Interviewer: What makes this site a hard chemical problem for a binder?

Designer: It is mixed. Greasy and aromatic side chains lie beside an arginine and several acids, so a binder must cover oily surface and still answer charge and exposed backbone. The target is BamE, from Rhizomicrobium, a part of the machinery that inserts proteins into the bacterial outer membrane. The binder is a nanobody. Everything said here about structure or binding is computed; none of it has been measured.

Interviewer: Here are the two starting chains, each numbered straight through from its first residue.

Target, BamE: MAVQPPAPLPTPAPARPKRIVKEETKEPERLASVDPKSLIGLQPNAVERLLGSPTNVTRSTPSLVWTYAGQGCSFKVVFYPDIKTESFHALKFSASNGEDNSCIRNILTVKSNGPS

Starting nanobody, the first parent: DVQLVESGGGLVQAGGSLRLSCAASGFTSSDGLMYWGRQAPGKGREWVSGIDEDTGDTAYASSVKGRFTISRDNAKNTLYLQMNNLKPEDTALYYCVKLVLNIRRGGRRLTYRFYWGQGTQVTVSS

This is the structural model for those sequences.
Amino acid sequence: MAVQPPAPLPTPAPARPKRIVKEETKEPERLASVDPKSLIGLQPNAVERLLGSPTNVTRSTPSLVWTYAGQGCSFKVVFYPDIKTESFHALKFSASNGEDNSCIRNILTVKSNGPS
Amino acid sequence: DVQLVESGGGLVQAGGSLRLSCAASGFTSSDGLMYWGRQAPGKGREWVSGIDEDTGDTAYASSVKGRFTISRDNAKNTLYLQMNNLKPEDTALYYCVKLVLNIRRGGRRLTYRFYWGQGTQVTVSS
């Protein structure tokens, strides 16, 4: 039991819970490493922080649909209204080619390579 | 000032019908959606139905599909909910919600705000 010490050493400090996700993302967050499932439940501003601005926003009652155009695929995030919080949250996502992980990586690569 | 005012609630026996109205005023323009929501005693708020203000496209919660019909009179700026074959579990405070969207040209930016009224009570006796 480490009863100790007031060392001013940089701790590899499990004093805060170590987060594997943070370890994976401690390197500069690569745009191509977003897990599509992590989008579920996020509000639009959080999705925008992860994926950037959508190429297009459309309505599909009752939802809003954000579309991201990539090379050879498009990725959609469907936001369902949450009346209680007066916002939207992502409930669904899909890639046009059925390959969610590769499409989202493609979308992120296109955004990092091309200014808009 | 923007305002949403619901009316048409009341007490009705199971199997009966009611038509709710929501008069909207003060909105300059919007590119958005309107919804009906409800809150039953002791429960959270529930989305019931929605309509697109431009296209007229509609959607319904599964619990009301086939029994409720949403519609809008653009000239009167009034949203309606026709409720048929009412059940005791439909008892709730019903309120309309207007979603005001601002989507920049080209669809790249979205801002939005929800407005809602005070609601109208629907009570369905068994």

Interviewer: Take L33I in CDR1 with L101F, L110D and Y112F in CDR3. Does this set disrupt the binder's association with the target?

Designer: Yes, association is predicted to be badly disrupted, and the parent stays. In the parent, L33 packs against target R59 and T61, L101 against R59 and L64, and L110 against W66. Y112 covers P44, S87 and F88 and hydrogen-bonds to S87. The mutant has no settled pose, so its contacts can't be read. One likely factor is that Y112F removes the hydroxyl that can bond to S87, but four changes arrive together and none can be blamed alone.

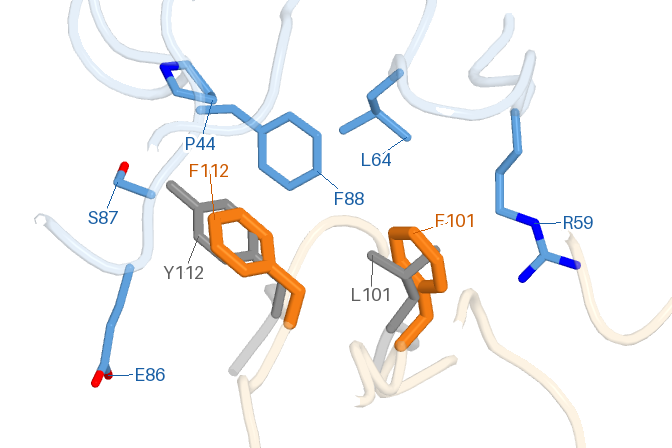
Y112F and L101F, with the old side chains in gray, the new ones in orange and target residues P44, R59, L64, E86, S87 and F88 in blue. Throughout, dashed lines are the polar contacts of just the one model drawn; a bond that most other predictions lack is treated as absent in the text.

Interviewer: Real talk, is G32L in CDR1 bad news for binding?

Designer: Yes, predicted binding suffers heavily, so the parent is kept. G32 only grazes target R59, and the mutant doesn't dock in any one reliable place. Those contacts don't explain so large a loss. Leucine's extra bulk may be hard to fit in this particular loop, but that is a guess.

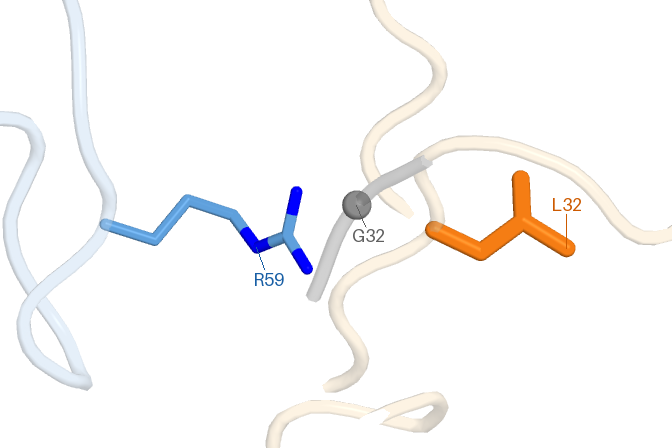
G32L beside target residue R59.

Interviewer: Would R109H, in CDR3, be considered an affinity-maturing change?

Designer: No, affinity is predicted to stay flat, and the parent doesn't change. R109 forms a salt bridge with target E48, while H109 makes only slight contact with it. The inference is that this charge pair adds little to the predicted binding.

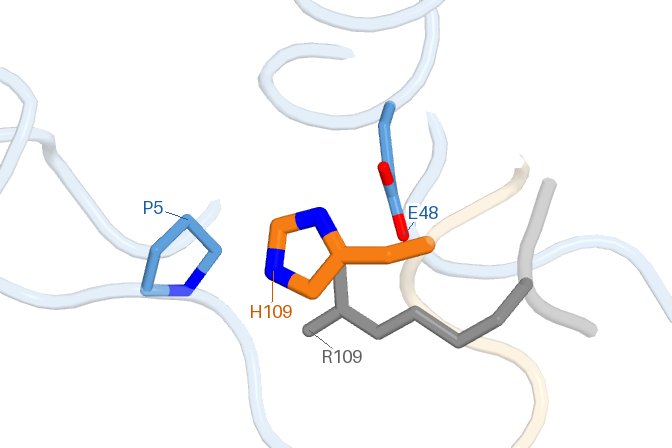
R109H with target residues P5 and E48.

Interviewer: Now three CDR3 changes: G107F, Y112W and F114Y. Do they disrupt association?

Designer: Yes, severely, according to the model, and the parent holds. G107 lightly touches target P54 and T55. Y112 has the contacts already described, and F114 packs on E86, S87 and F88. The mutant's pose is unresolved. Two of the changes add bulk, G107F most of all, which may crowd the loop, though the trio can't be separated.

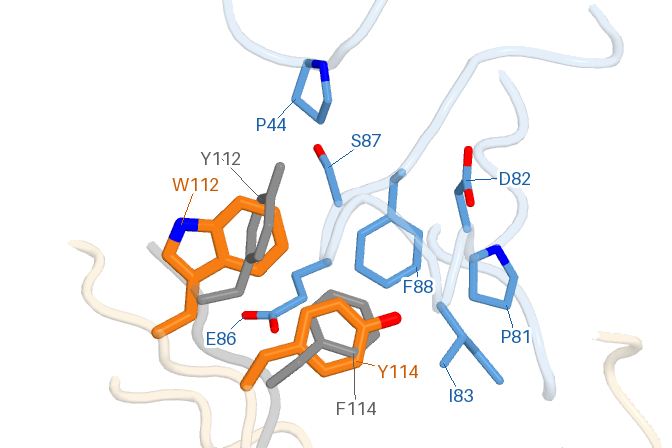
Y112W and F114Y near target residues P44, P81, D82, I83, E86, S87 and F88.

Interviewer: Is L101Y, on its own in CDR3, bad news?

Designer: Yes, binding is predicted to suffer, and the parent remains. Yet Y101 still packs on target R59 and L64, as L101 does, and adds a hydrogen bond to R59. The contacts don't explain the loss. They do show that an extra hydrogen bond is no guarantee of a better prediction.

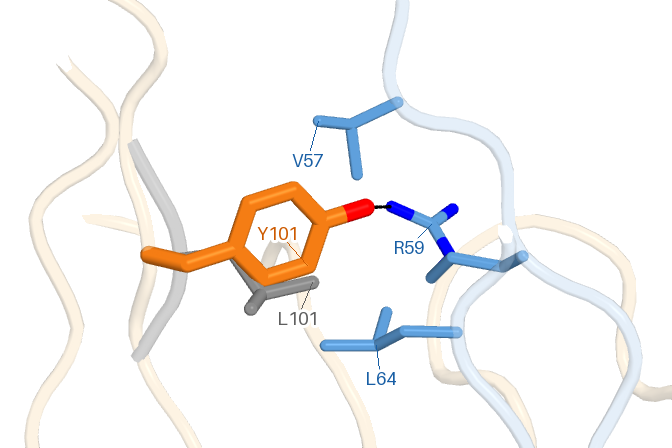
L101Y with target residues V57, R59 and L64.

Interviewer: Would L33A, Y35L, I51E and G106V together mature affinity?

Designer: No, they are predicted to erode it, so the parent carries on. A33 and L35 merely brush target T61. Gone are L33's packing on R59 and T61, and Y35's packing on P62 and P81 with its side-chain hydrogen bond to P62's backbone. Position 51 touches T61 lightly before and after, and position 106 has no steady contact either way. The pose also shifts: D52 and D54 pack on R59, D52 hydrogen-bonds to T61, and A59 leaves T61. Lost side-chain surface at 33 and 35 is a reasonable suspect, but the changes are not isolated.

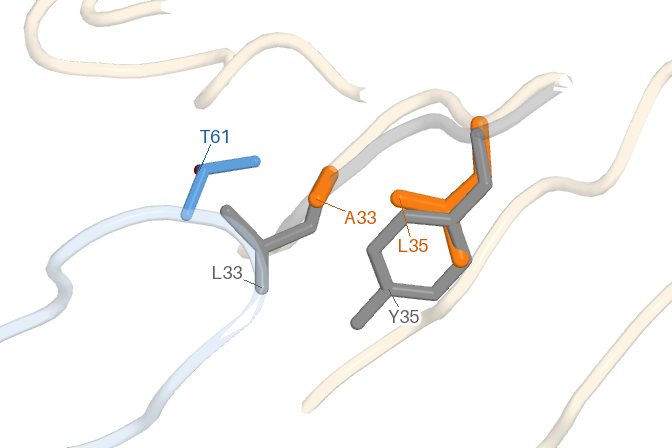
L33A and Y35L near target residue T61.

Interviewer: Does L33Y alone disrupt association?

Designer: No, association is predicted to be promoted, and this mutant becomes the parent. Y33 keeps target R59 and T61, adds packing on P62 and S63, and its side chain hydrogen-bonds to the backbone of S60, T61 and S63. Nearby, A59 in CDR2 gains contact with P62. Tyrosine probably suits this spot because it brings both a broad ring and a polar hydroxyl.

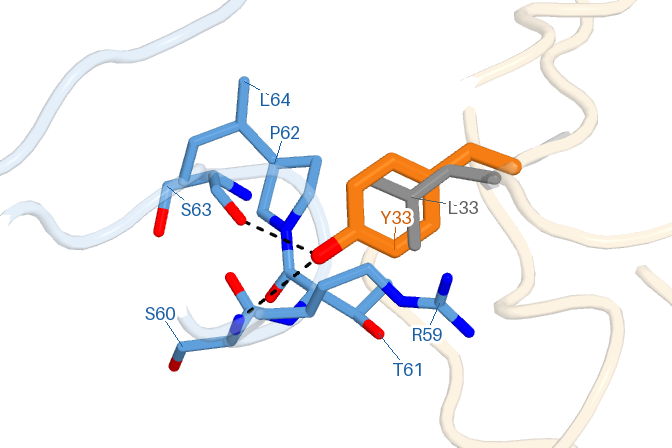
L33Y with target residues R59, S60, T61, P62, S63 and L64.

Interviewer: With Y33 in place, CDR3 takes T111K, Y112N and F114Y. Real talk, bad news?

Designer: Yes, very bad news in the prediction, and the Y33 parent stays. T111 has no steady target contact. Y112 packs on P44, S87 and F88, and F114 on E86, S87 and F88. The mutant gives no dependable placement. Asparagine has no ring to cover that surface, a plausible weakness, but the three changes come as one package.

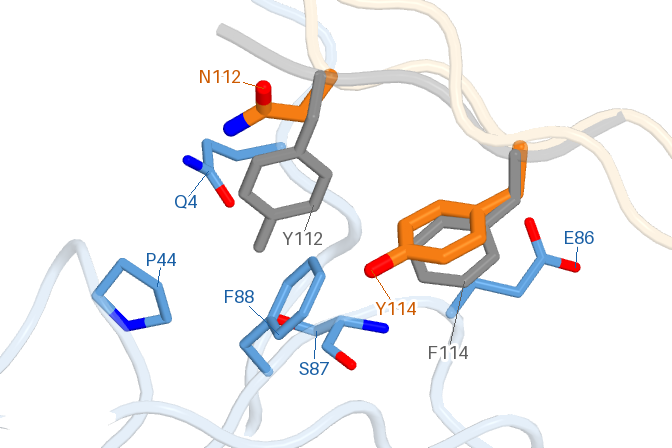
F114Y and Y112N near target residues Q4, P44, E86, S87 and F88.

Interviewer: Would L99V, R108Q and R109H, all in CDR3, mature affinity?

Designer: Yes, the model expects better affinity, and the triple mutant is the new parent. V99 still packs on target F88. R108's backbone hydrogen bond to S53 gives way to light contact by Q108 with S53, P54 and T55. R109 only grazes E48 in this parent, and H109 has no steady contact. G107 gains a backbone-to-backbone hydrogen bond with V57, while A59 loses P62. That new bond may help, but the contacts don't clearly account for the gain or say which change drives it.

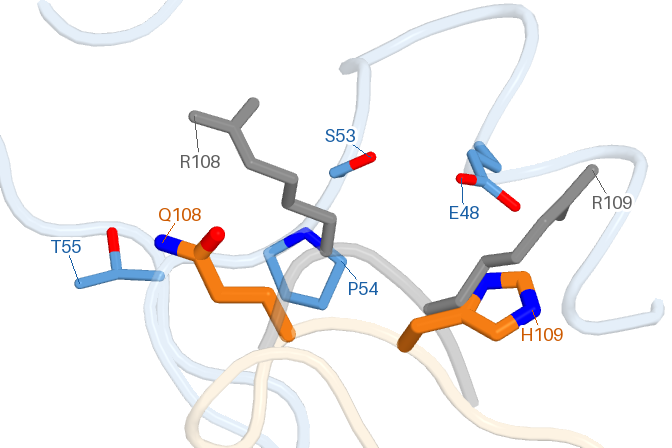
R108Q and R109H near target residues E48, S53, P54 and T55.

Interviewer: Next come S30N and G32L in CDR1, with L110R and T111V in CDR3. Is association disrupted?

Designer: No, it is predicted to be promoted, and these four changes join the parent. L32 packs on target R59, where G32 made a backbone hydrogen bond. R110 keeps L110's contact with W66, adds P54 and V57, and makes a backbone hydrogen bond to E48. Positions 30 and 111 have no steady contact before or after.

Elsewhere, D31 trades its salt bridge with R59 for a backbone hydrogen bond, framework R45 forms a salt bridge with E86, and Q108's backbone bonds to S53. L101 loses R59 and L64. Arginine's long side chain may explain the wider cover at 110, but credit belongs to the set. G32L, so costly alone in the first parent, is tolerated in this company.

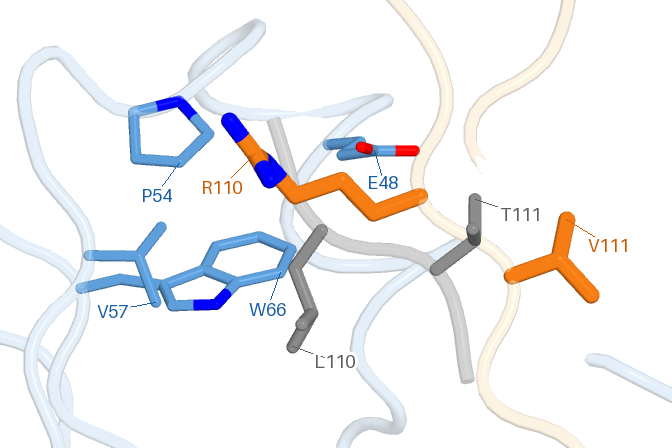
L110R and T111V near target residues E48, P54, V57 and W66.

Interviewer: Is the set Y33T, D57T, A59L and G107H bad news?

Designer: Yes, predicted binding drops sharply, and the parent is unchanged. Y33 has the packing and backbone hydrogen bonds it gained earlier, A59 packs on target T61, D57 barely reaches T61, and G107 barely reaches S53. No stable arrangement emerges for the mutant. Threonine is too small to replace tyrosine's ring, which may matter here, though three other changes share the result.

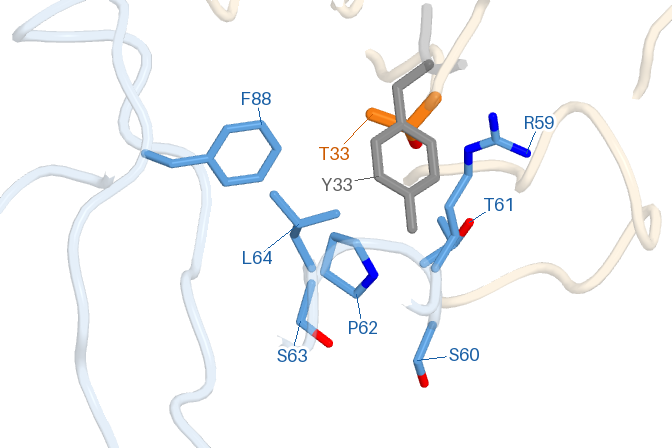
Y33T with target residues R59, S60, T61, P62, S63, L64 and F88.

Interviewer: Would L32Y and Y35Q in CDR1, plus F114L in CDR3, count as affinity-maturing?

Designer: No, they are expected to erode affinity greatly, and the parent survives. L32 packs on target R59. Y35 packs on P62 and P81 and hydrogen-bonds to P62's backbone. F114 covers P81, E86, S87 and F88. The mutant's placement is too uncertain to read. Both Y35Q and F114L remove an aromatic ring, a likely but unproven cause.

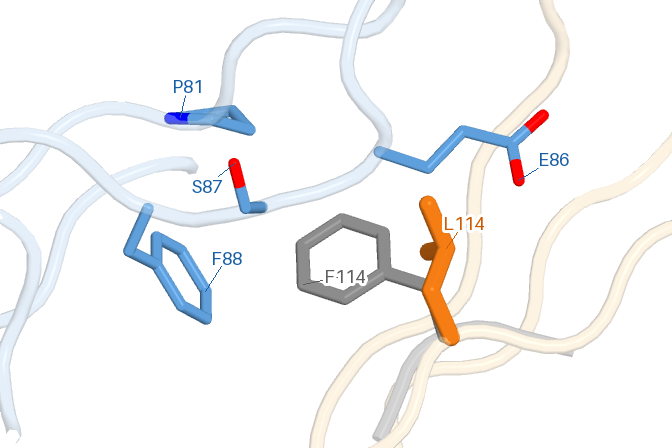
F114L near target residues P81, E86, S87 and F88.

Interviewer: Do G50S and D54T in CDR2, with G107P in CDR3, disrupt association?

Designer: Yes, by prediction, and the parent stands. S50 packs on target P62, where G50 only grazes T61. T54 hydrogen-bonds to R59, which D54 barely meets. H109 gains a backbone hydrogen bond to E48, while P107 loses G107's faint touch on S53. Most of these look like gains, so the contacts don't explain the worse result.

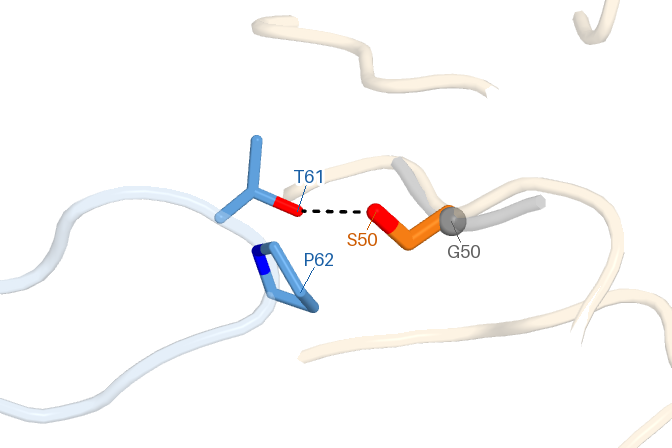
G50S with target residues T61 and P62.

Interviewer: Real talk on Y33F, Y35I, D52Q and F114R: bad news?

Designer: Yes, the model sees binding suffer badly, and the parent stays put. Y33 and Y35 both hydrogen-bond to target backbone through their side chains, D52 holds a salt bridge with R59, and F114 packs on P81, E86, S87 and F88. The mutant has no trustworthy pose. Neither phenylalanine nor isoleucine has a hydroxyl to make those bonds, which may contribute, but the changes are not tested apart.

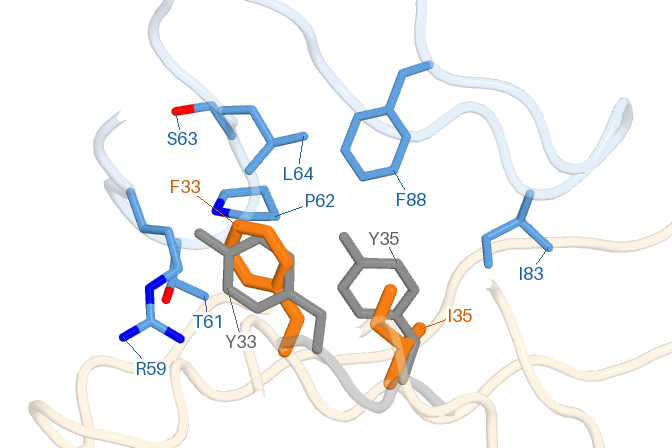
Y33F and Y35I near target residues R59, T61, P62, S63, L64, I83 and F88.

Interviewer: Would D52F and D54F in CDR2, with G107A and Y112D in CDR3, mature affinity?

Designer: No, a large loss of affinity is predicted, and the parent is retained. D52 has its salt bridge with target R59, D54 sits lightly against R59, and G107 touches S53. Y112 now packs on P44, L64 and F88 and hydrogen-bonds to W66. The model can't place the mutant consistently. Losing two negative charges near a positive arginine may hurt, but so may the other changes.

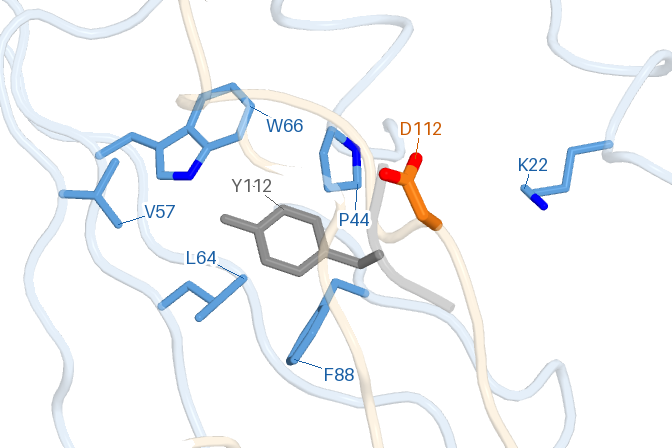
Y112D near target residues K22, P44, V57, L64, W66 and F88.

Interviewer: Does L32N, alone in CDR1, disrupt association?

Designer: Yes, it is predicted to, and the parent keeps its place. N32 barely touches target R59, where L32 packs. The pose shifts: D31's salt bridge with R59 returns, as does L101's packing on R59 and L64. D31's backbone bond to R59, R45's salt bridge with E86 and framework Y95's packing on I83 all go. Asparagine is more polar than leucine and offers less greasy surface, a plausible reason.

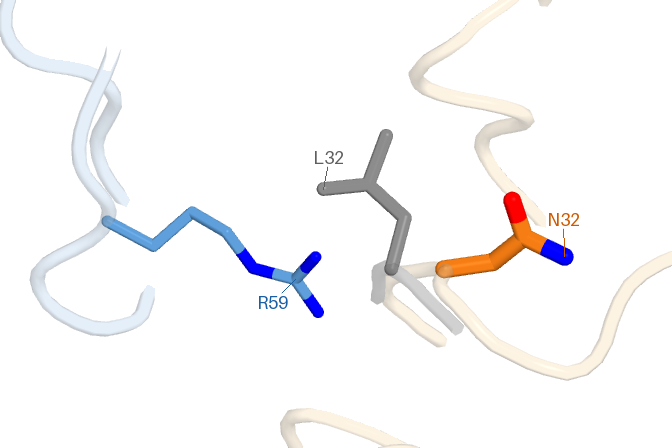
L32N with target residue R59.

Interviewer: So which design stands at the end?

Designer: The parent that L32N was tested against. It carries S30N, G32L, L33Y, L99V, R108Q, R109H, L110R and T111V, and is predicted to be far better than the starting nanobody.

Final nanobody: DVQLVESGGGLVQAGGSLRLSCAASGFTSNDLYMYWGRQAPGKGREWVSGIDEDTGDTAYASSVKGRFTISRDNAKNTLYLQMNNLKPEDTALYYCVKVVLNIRRGGQHRVYRFYWGQGTQVTVSS

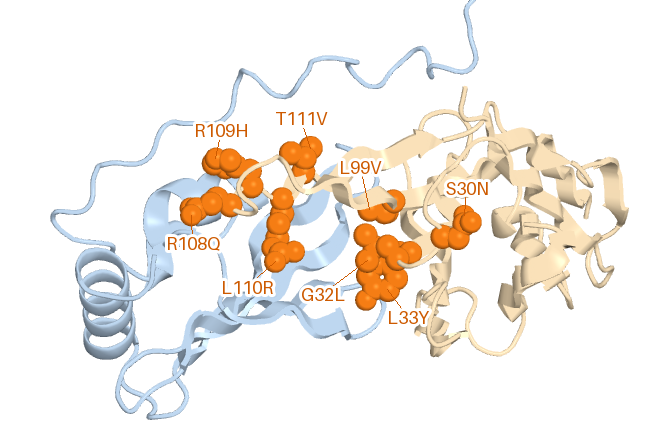
The whole final complex, with the target in pale blue, the binder in pale orange and the side chains that differ from the start as orange spheres.

Interviewer: What does this target want from a binder?

Designer: The predictions favor tyrosine at 33, with a ring over target R59, T61, P62 and S63 and a hydroxyl for the backbone there. That is the clearest lesson, because L33Y is tested alone. At 32, leucine beats asparagine in the final background, yet fails alone in the first one, so context matters.

They also favor keeping Y35 against P62 and P81, and Y112 and F114 around P44 and F88. Every set that replaces any of these does worse, though always alongside other changes. D52 suits positive R59, with the same caution. Leucine at 101 is preferred to tyrosine, for reasons the contacts don't show. Arginine at 110 covers P54, V57 and W66, but its benefit is seen only within a set.

Position 109 is forgiving: losing its salt bridge with E48 costs nothing noticeable. What to avoid, tentatively, is replacing G107, trimming the aromatic residues or stripping the acids facing R59. And counting hydrogen bonds is a poor guide: L101Y gains one and is still predicted to bind worse.